# Reading a minibinder's interface with a DivIVA domain protein

The target is a DivIVA domain-containing protein from Motilibacter, or possibly one domain of it: MRGRRRDHRRLRRAGWLSRGYARGQVDELLSHVEQRLGAGEPVAAADVRRAGFDLVRHGYDIGAVDRLLDRLERRCVEQAMADEPLWALEDDLRASAGRLRDQLSGAPGARFARLGRMHRGYDPADVDALVERVLRTLDPFSATPEGAPVEADDVRFTVFGRVRGGYVEPAVDDVLDRVIDLLLRHAVLRAQLAAAEVVQALGPDAFTAPAYEEPPARPLSGPEPPLPAAGAG

The starting design is an 85-residue minibinder: GDDDLTYLVLDDGEIVYNMFIERDDDGRPKYYNLVSEEGHVYVYEPATGVLRRIREPARVEHVERDGRRYLRVAYKFKEYYVELR

Computed backbone of the complex, before any changes:
């Protein structure tokens, strides 16, 4: 006589109705995110990205919700960076990369705690190679890249070999989750810097007023715009 | 053990394969972490019958070994091989 678990697997096919995301859970997340974005408050994009929802009868269409949440995740990242000057975002990224580098300052094979020889963990050579590529990608002074820059998905989908006496896996996992978030911020900052360079290259002549009417000639104060005194205010 | 699920068939016919099991203190399955051929990730809790879809996907690759078909799964820095039906 077969056990209940075999019958349980068959019973999951009882209904013909497609299941979707639990509407209350989706509505709660959407309400939270949209309220904060509307108030100009930051929302962690990872909370939208990593969300999970129960599948229930008469739930929301999964594809539709996923597309909506993908757009909201992008808005969360853009909002978090929109009110900060680029130099502050650059300094924060540099400081975060510096803290990561300090945390990972050990010699190769000693960057994380190691398991005993009776237990398998992540191969330190694999982990160390990825860590080195990440730190090089985040280094603003690296003018000569060795290999392609590392992106967040490269880290997310990396698989490490496992060896006896390897690195303790939860310790590596925790650091790499922070690395993924840092690389996402790095990518958004680079896009904002590139956009800022395009606007600067266009120059003020690209925005000259129409010729049929000239604004009144009003010098604001004094005739001396000081050399870089434009930043004073 | 022998009572652990190896796969589930969802209401729409999608087959989801066990990648790994999170167990309670008694060693019983608390959560099955399941993956589809498209890389969709689900968490199944046997005690409640609740199935949860996780938005962040796995990366999957079809592979063949010794005439059998497998799905190679990269998820949270680990690799899993599950035999396809």
């Amino acid at each position: 006589m077969r056990g209940r678990r075999r019958d349980h697997r068959r019973l999951r096919r009882a209904g013909w109705l497609s299941r979707g995301y639990a509407r209350g859970q989706v509505d709660e997340l959407l309400s939270h995110v949209e309220q904060r974005l509307g108030a100009g408050e930051p929302v962690a994009a990872a909370d939208v990205r990593r969300a999970g929802f129960d599948l229930v009868r008469h739930g929301y269409d999964i594809g539709a919700v996923d597309r909506l949440l993908d757009r909201l995740e992008r808005r969360c990242v853009e909002q978090a960076m929109a009110d900060e000057p680029l130099w502050a975002l650059e300094d924060d990224l540099r400081a975060s990369a510096g803290r990561l580098r300090d945390q990972l300052s050990g010699a190769p094979g000693a960057r994380f705690a190691r398991l005993g020889r009776m237990h398998r963990g992540y191969d330190p050579a694999d982990v160390d190679a990825l860590v080195e590529r990440v730190l090089r990608t985040l280094d603003p002074f690296s003018a000569t890249p060795e290999g392609a820059p590392v992106e967040a998905d490269d880290v997310r989908f990396t698989v490490f070999g496992r060896v006896r006496g390897g690195y303790v896996e939860p310790a590596v996992d925790d650091v790499l989750d922070r690395v993924i978030d840092l690389l996402l911020r790095h990518a958004v900052l680079r896009a904002q810097l590139a956009a800022a360079e395009v606007v600067q290259a266009l120059g003020p002549d690209a925005f000259t007023a129409p010729a049929y009417e000239e604004p009144p000639a009003r010098p604001l104060s004094g005739p001396e715009p000081p050399l870089p005194a434009a930043g004073a205010g | 053990g022998d009572d652990d699920l190896t796969y589930l068939v969802l209401d729409d016919g999608e087959i989801v394969y066990n990648m790994f099991i999170e167990r309670d203190d008694d060693g019983r399955p608390k959560y099955y972490n399941l993956v589809s051929e498209e890389g969709h990730v689900y968490v199944y809790e046997p005690a409640t019958g609740v199935l949860r879809r996780i938005r962040e996907p796995a990366r999957v690759e079809h592979v063949e070994r010794d005439g059998r078909r497998y799905l190679r799964v990269a998820y949270k820095f680990k690799e899993y091989y599950v035999e396809l039906r």

The binder's fifth strand and the following loop pair with the backbone of target residues Ala51 to Leu55, beside a helix bearing target Asp66 and Asp70. The site also includes the target's arginine-rich N-terminal segment and a patch running from its Val155 to Leu176. All structures and outcomes here are computed predictions, not measurements.

Each mutant is built on the running best, initially the starting design, and compared with it. Substitutions always refer to the binder.

## The target's N-terminal segment and the binder's framework

Binder Leu5 rests against target Arg9, and binder Tyr44 against target His8. What does L5F+Y44R do?

The mutant scores far below the running best and is dropped. No reliable bound arrangement emerges, so its contacts cannot be read. An extra arginine may be unwelcome beside such a positive segment, but neither substitution can be blamed individually.

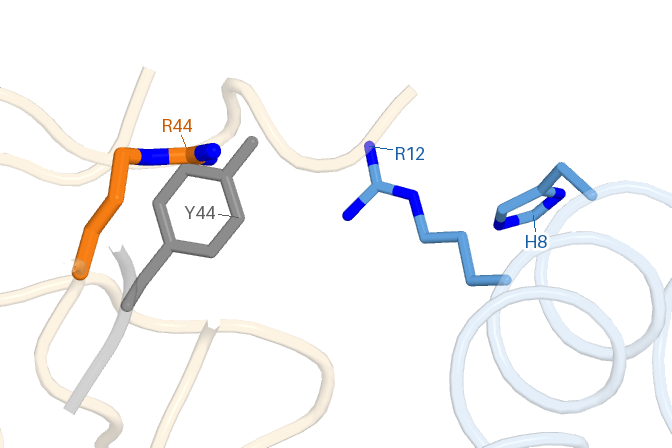
Y44R is shown near target His8 and Arg12, with the old side chain gray, the new one orange and target residues blue. Dashes in these pictures mark polar contacts in a single prediction; the text follows the consensus of the predictions, so the two can differ.

Binder Thr6, in a loop, only grazes target Arg9. How does T6K fare?

Predicted affinity is about the same, and threonine stays. The lysine finds no lasting partner, probably leaving its charge in solvent.

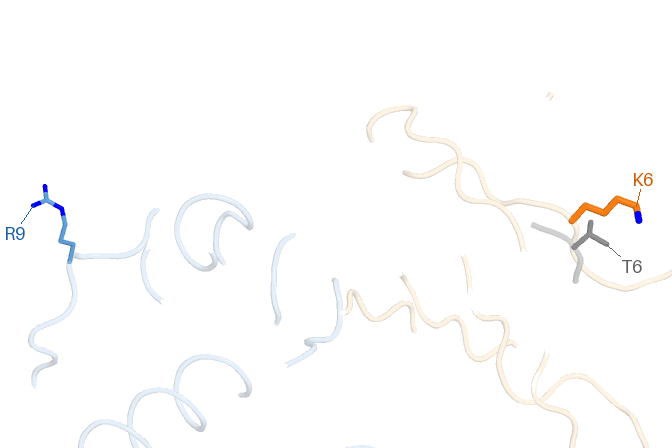
T6K is shown beside target Arg9.

What about I15V, at a second-strand position with no stable target contact?

It scores level with the running best and is not kept. Valine, one carbon smaller, does not engage the target either.

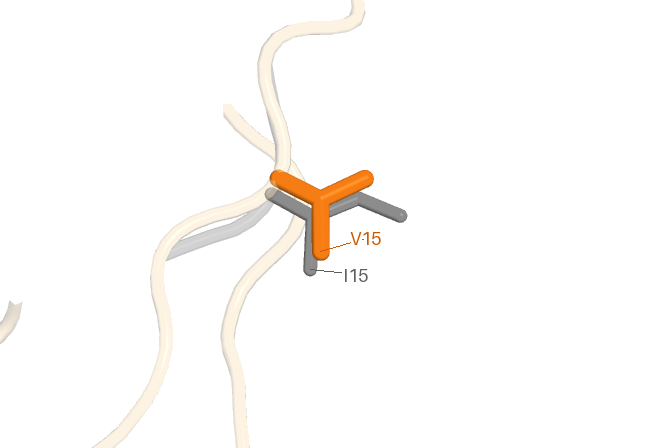
I15V is shown with no target residue near enough to draw.

Binder Tyr81, on the eighth strand, also lacks a steady target partner. Does Y81F matter?

The score hardly moves, so tyrosine remains. Phenylalanine adds no contact, and the missing hydroxyl appears unimportant to the interface.

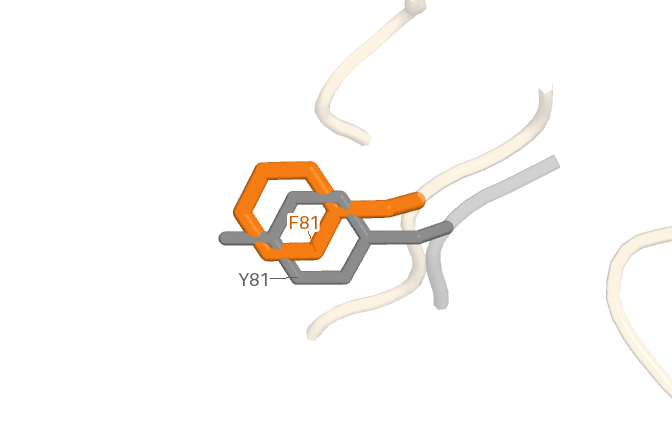
Y81F is shown with no target residue in range.

## The patch around target Phe160

Binder Leu51 pairs its backbone with target Leu55 and leans on that residue. Binder Phe77 reaches from a loop to target Val155, Arg156, Phe160, Asp173 and Leu176. What follows from L51F+F77E?

Predicted affinity is far lower, and the pair is discarded. Binder Phe51 preserves the leucine's contacts, but Glu77 holds on to nothing. The binder shifts, gaining a few contacts elsewhere while losing salt bridges to target Arg156 and Glu169. F77E is the likelier cause, since a carboxylate suits neither a largely nonpolar patch nor target Asp173, although it is not tested alone.

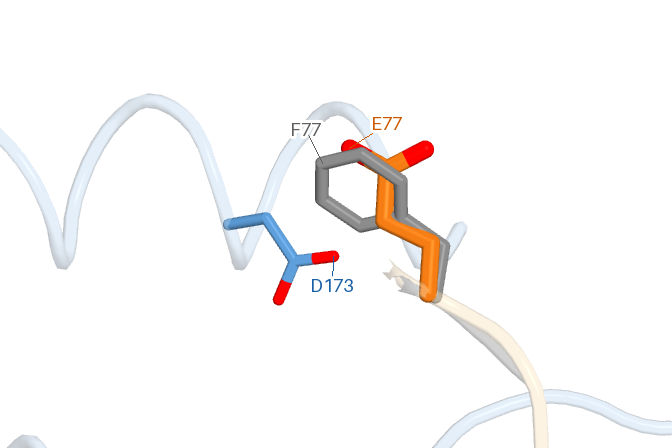
F77E is shown near target Asp173, with the old binder laid onto the new pose.

How does the same patch respond when binder Phe77 undergoes F77W?

This mutant scores about even with the running best, which keeps phenylalanine. Tryptophan lies against target Phe160, Asp173 and Leu176 and hydrogen bonds to the backbones of target Val155 and Phe160. Either aromatic side chain seems to cover the patch adequately.

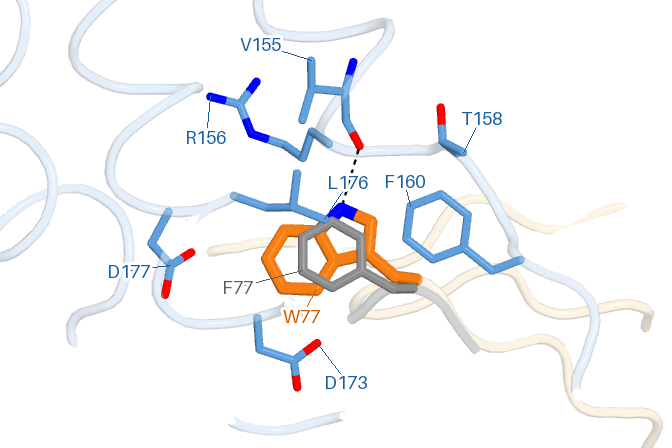
F77W is shown among target residues including Val155, Phe160, Asp173 and Leu176.

## The flank from the target's N-terminus to Leu55

Binder Asp3 sits in a loop without a persistent target contact. What comes of D3W?

Predicted affinity is essentially unchanged, and the substitution is left behind. Tryptophan finds no steady partner. The binder moves, picking up contacts with target Trp16 and losing a salt bridge to target Arg19, changes that may offset each other.

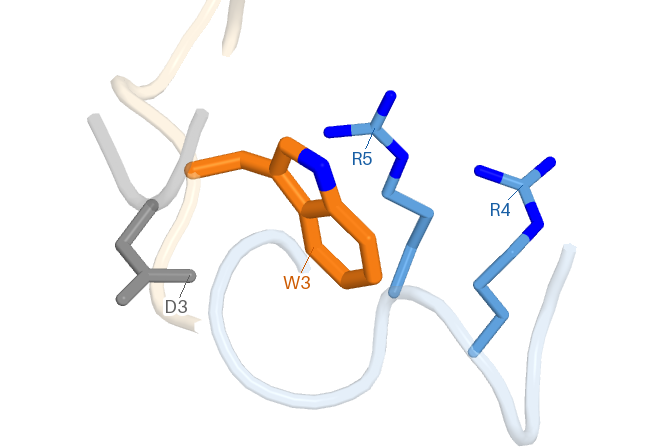
D3W is shown near target Arg4 and Arg5.

Binder Tyr44, on the fourth strand, touches target His8. What happens with Y44L?

It scores much like the running best and is not adopted. Leucine makes no lasting target contact, and binder Asp11 loses its salt bridge to target Arg19. The tyrosine thus seems dispensable, suggesting that L5F+Y44R suffers from the incoming arginine, the change at position 5, or both.

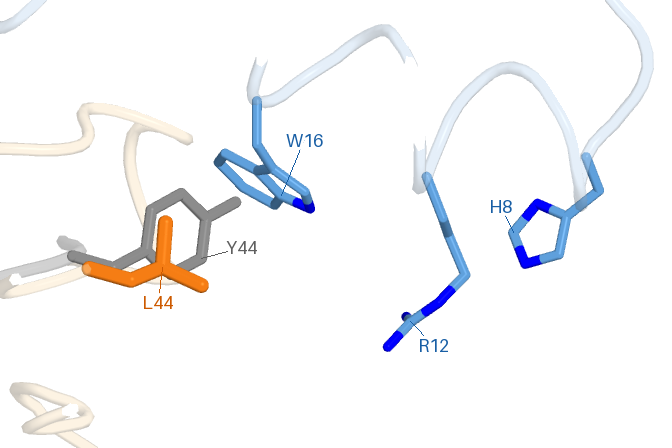
Y44L is shown with target His8, Arg12 and Trp16.

On the same strand, binder Tyr42 lies against target Leu55. Where does Y42E land?

It scores below the running best and is rejected. Glutamate touches target Trp16 and Leu55, but the binder shifts and its Arg55 loses a backbone hydrogen bond to target Ala51. Placing a charge against nonpolar side chains probably carries a cost that the aromatic ring avoids.

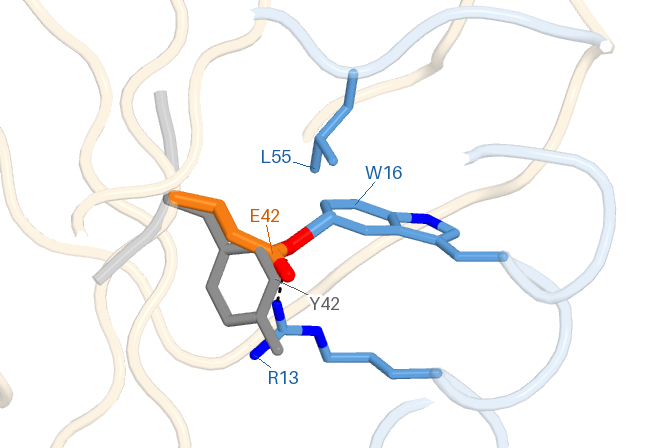
Y42E is shown with target Arg13, Trp16 and Leu55.

## The acidic helix and the binder's first strand

Binder Arg55 forms salt bridges with target Asp66 and Asp70, hydrogen bonds to the backbones of target Val48 and Ala51, and rests on target Ala51 and Leu69. What is the effect of R55E?

Predicted affinity is lower, so arginine stays. Glutamate retains the backbone bond to target Ala51 and gains a hydrogen bond to target Tyr21, but both salt bridges vanish and its negative charge sits close to target Asp66. Trading attraction for repulsion is the likely reason.

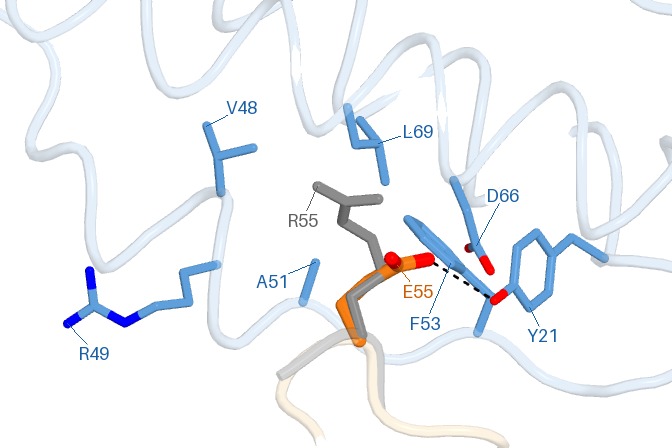
R55E is shown among target residues including Tyr21, Ala51, Asp66 and Leu69.

Binder Leu10, on the first strand, has no regular contact with the target. How does L10A compare?

The two designs score alike, and leucine is retained. Although the pose changes, alanine also stays clear of the target, which probably explains the tolerance.

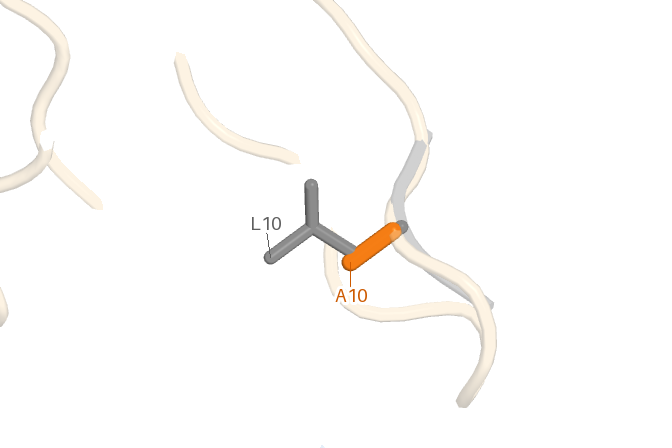
L10A is shown with the old binder laid onto the new pose and no target residue close enough to draw.

## Around target Phe157 and Gly52

Binder Pro57, in a loop, brushes target Phe157, while binder Ala74, on the seventh strand, just reaches target Phe157 and Val159. What does P57K+A74W bring?

The mutant scores above the running best and replaces it. Binder Lys57 makes a hydrogen bond involving backbone with target Arg156, and binder Trp74 settles against target Phe157. Elsewhere, binder Arg53 and Phe77 gain contacts with target Ile62 and Ile180, respectively. A closer overall fit may explain the gain, but the credit cannot be divided between the substitutions.

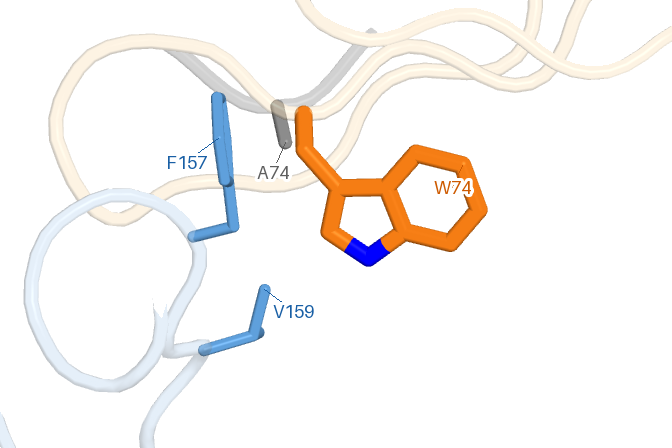
A74W is shown beside target Phe157 and Val159.

Binder Ile54, on the fifth strand, skims target Arg50, Ala51 and Gly52. What does I54F do in this background?

Predicted affinity is higher, and I54F joins P57K+A74W in the running best. The ring lies on target Gly52. Binder Arg55 gains a salt bridge to target Glu73 and binder Glu56 a backbone hydrogen bond to target Arg49, though a hydrogen bond to target Gly52 and packing on target Ala51 are lost. Glycine leaves its backbone exposed, and a flat ring plausibly covers it better than branched isoleucine does.

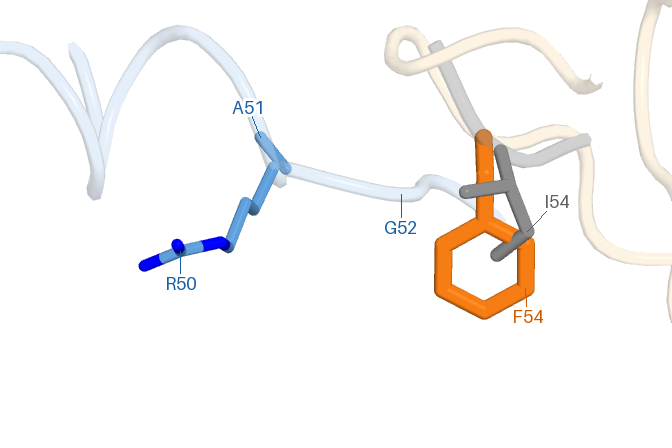
I54F is shown with target Arg50, Ala51 and Gly52.

## The binder's surrounding strands

On the first strand, binder Tyr7 now touches target Arg10, while binder Val9 has no steady target partner. How does Y7N+V9L turn out?

It scores on a par with the running best and is not carried forward. Neither new residue engages the target, and the shifted binder gives up contacts with target Trp16 and Arg50. These contacts apparently contribute little.

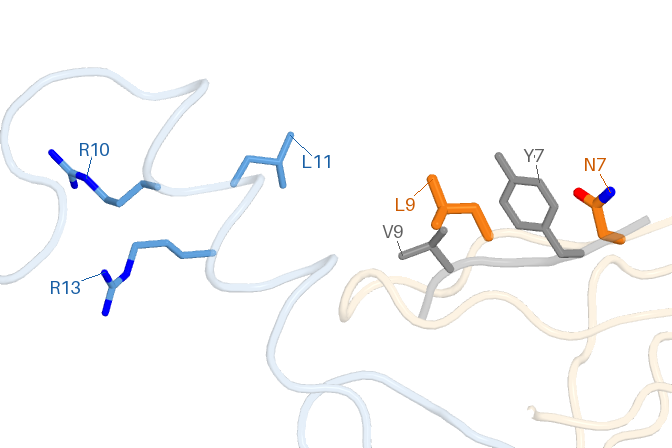
Y7N+V9L is shown near target Arg10, Leu11 and Arg13.

Binder Glu64, on the sixth strand, makes no sustained target contact. What results from E64V?

Predicted affinity stays about level, and glutamate remains. Valine has no target partner either. The pose shifts and the same contacts with target Trp16 and Arg50 disappear, again at no evident cost.

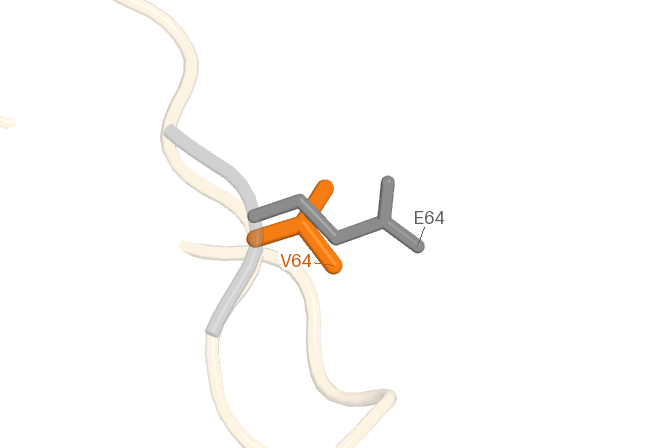
E64V is shown with no target residue close enough to include.

Binder Asp2 lies in a loop with no firm target contact, and binder Trp74 rests on target Phe157. What does D2E+W74A change?

The score is much the same, so the running best stands. Binder Glu2 finds no partner, and Ala74 only grazes target Phe157 and Val159. As the binder shifts, it loses some contacts with target Trp16 and Arg156, while its Phe77 gains a backbone hydrogen bond to target Phe160 and its Lys78 leans on target Tyr122. Those gains may compensate for the missing ring.

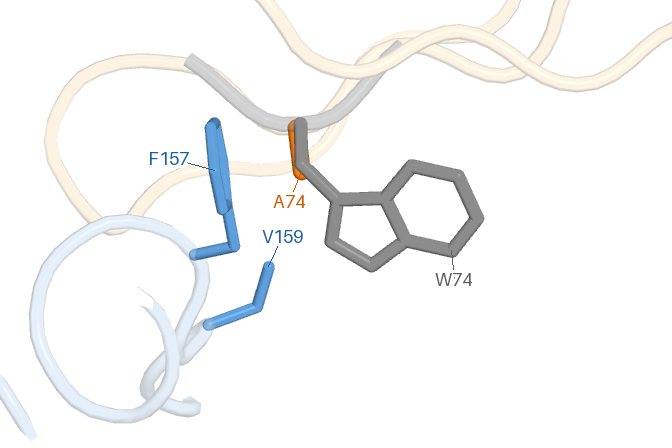
W74A is shown beside target Phe157 and Val159.

What about E64V+W74A, which alters the contact-free binder Glu64 and removes the same ring from target Phe157?

Predicted affinity is again similar, and neither substitution is kept. Alanine makes only glancing contact, and the shifted binder gains the same contacts with target Phe160 and Tyr122, while losing its touch on target Ile180 and a hydrogen bond to Tyr122. Binder Trp74 therefore looks dispensable, at least with Phe54 present. That points toward P57K for the earlier gain, but it is never tested alone.

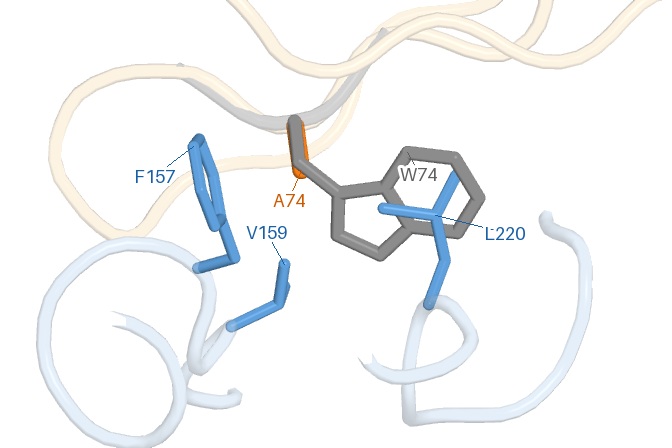
W74A is shown with target Phe157, Val159 and Leu220, with the old binder laid onto the new pose.

## The whole interface

The best design overall carries I54F+P57K+A74W and scores far above the start, with a confidently predicted interface: GDDDLTYLVLDDGEIVYNMFIERDDDGRPKYYNLVSEEGHVYVYEPATGVLRRFREKARVEHVERDGRRYLRVWYKFKEYYVELR

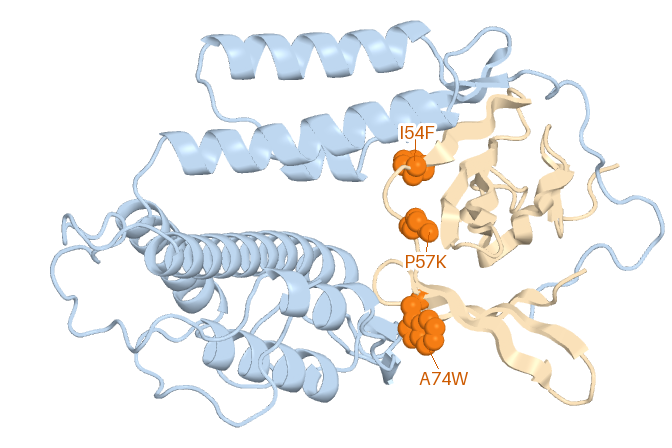
The final complex is shown with the target pale blue, the binder pale orange and side chains that differ from the start as orange spheres.

The predictions favor a binder strand paired with the backbone of target Ala51 to Leu55, with phenylalanine at binder position 54 covering target Gly52 and arginine at 55 facing target Asp66, Asp70 and Glu73. They also favor aromatic side chains at binder position 42, against target Leu55, and at 77, where phenylalanine and tryptophan serve about equally near target Leu176. Binder Lys57 and Trp74 raise predicted affinity together, though the tryptophan appears optional.

The predictions disfavor glutamate at binder positions 42 and 55, and probably at 77, where it faces nonpolar or acidic surfaces. They also disfavor L5F+Y44R beside the target's positive N-terminal segment. Substitutions at positions that stay out of contact with the target leave predicted affinity about where it is.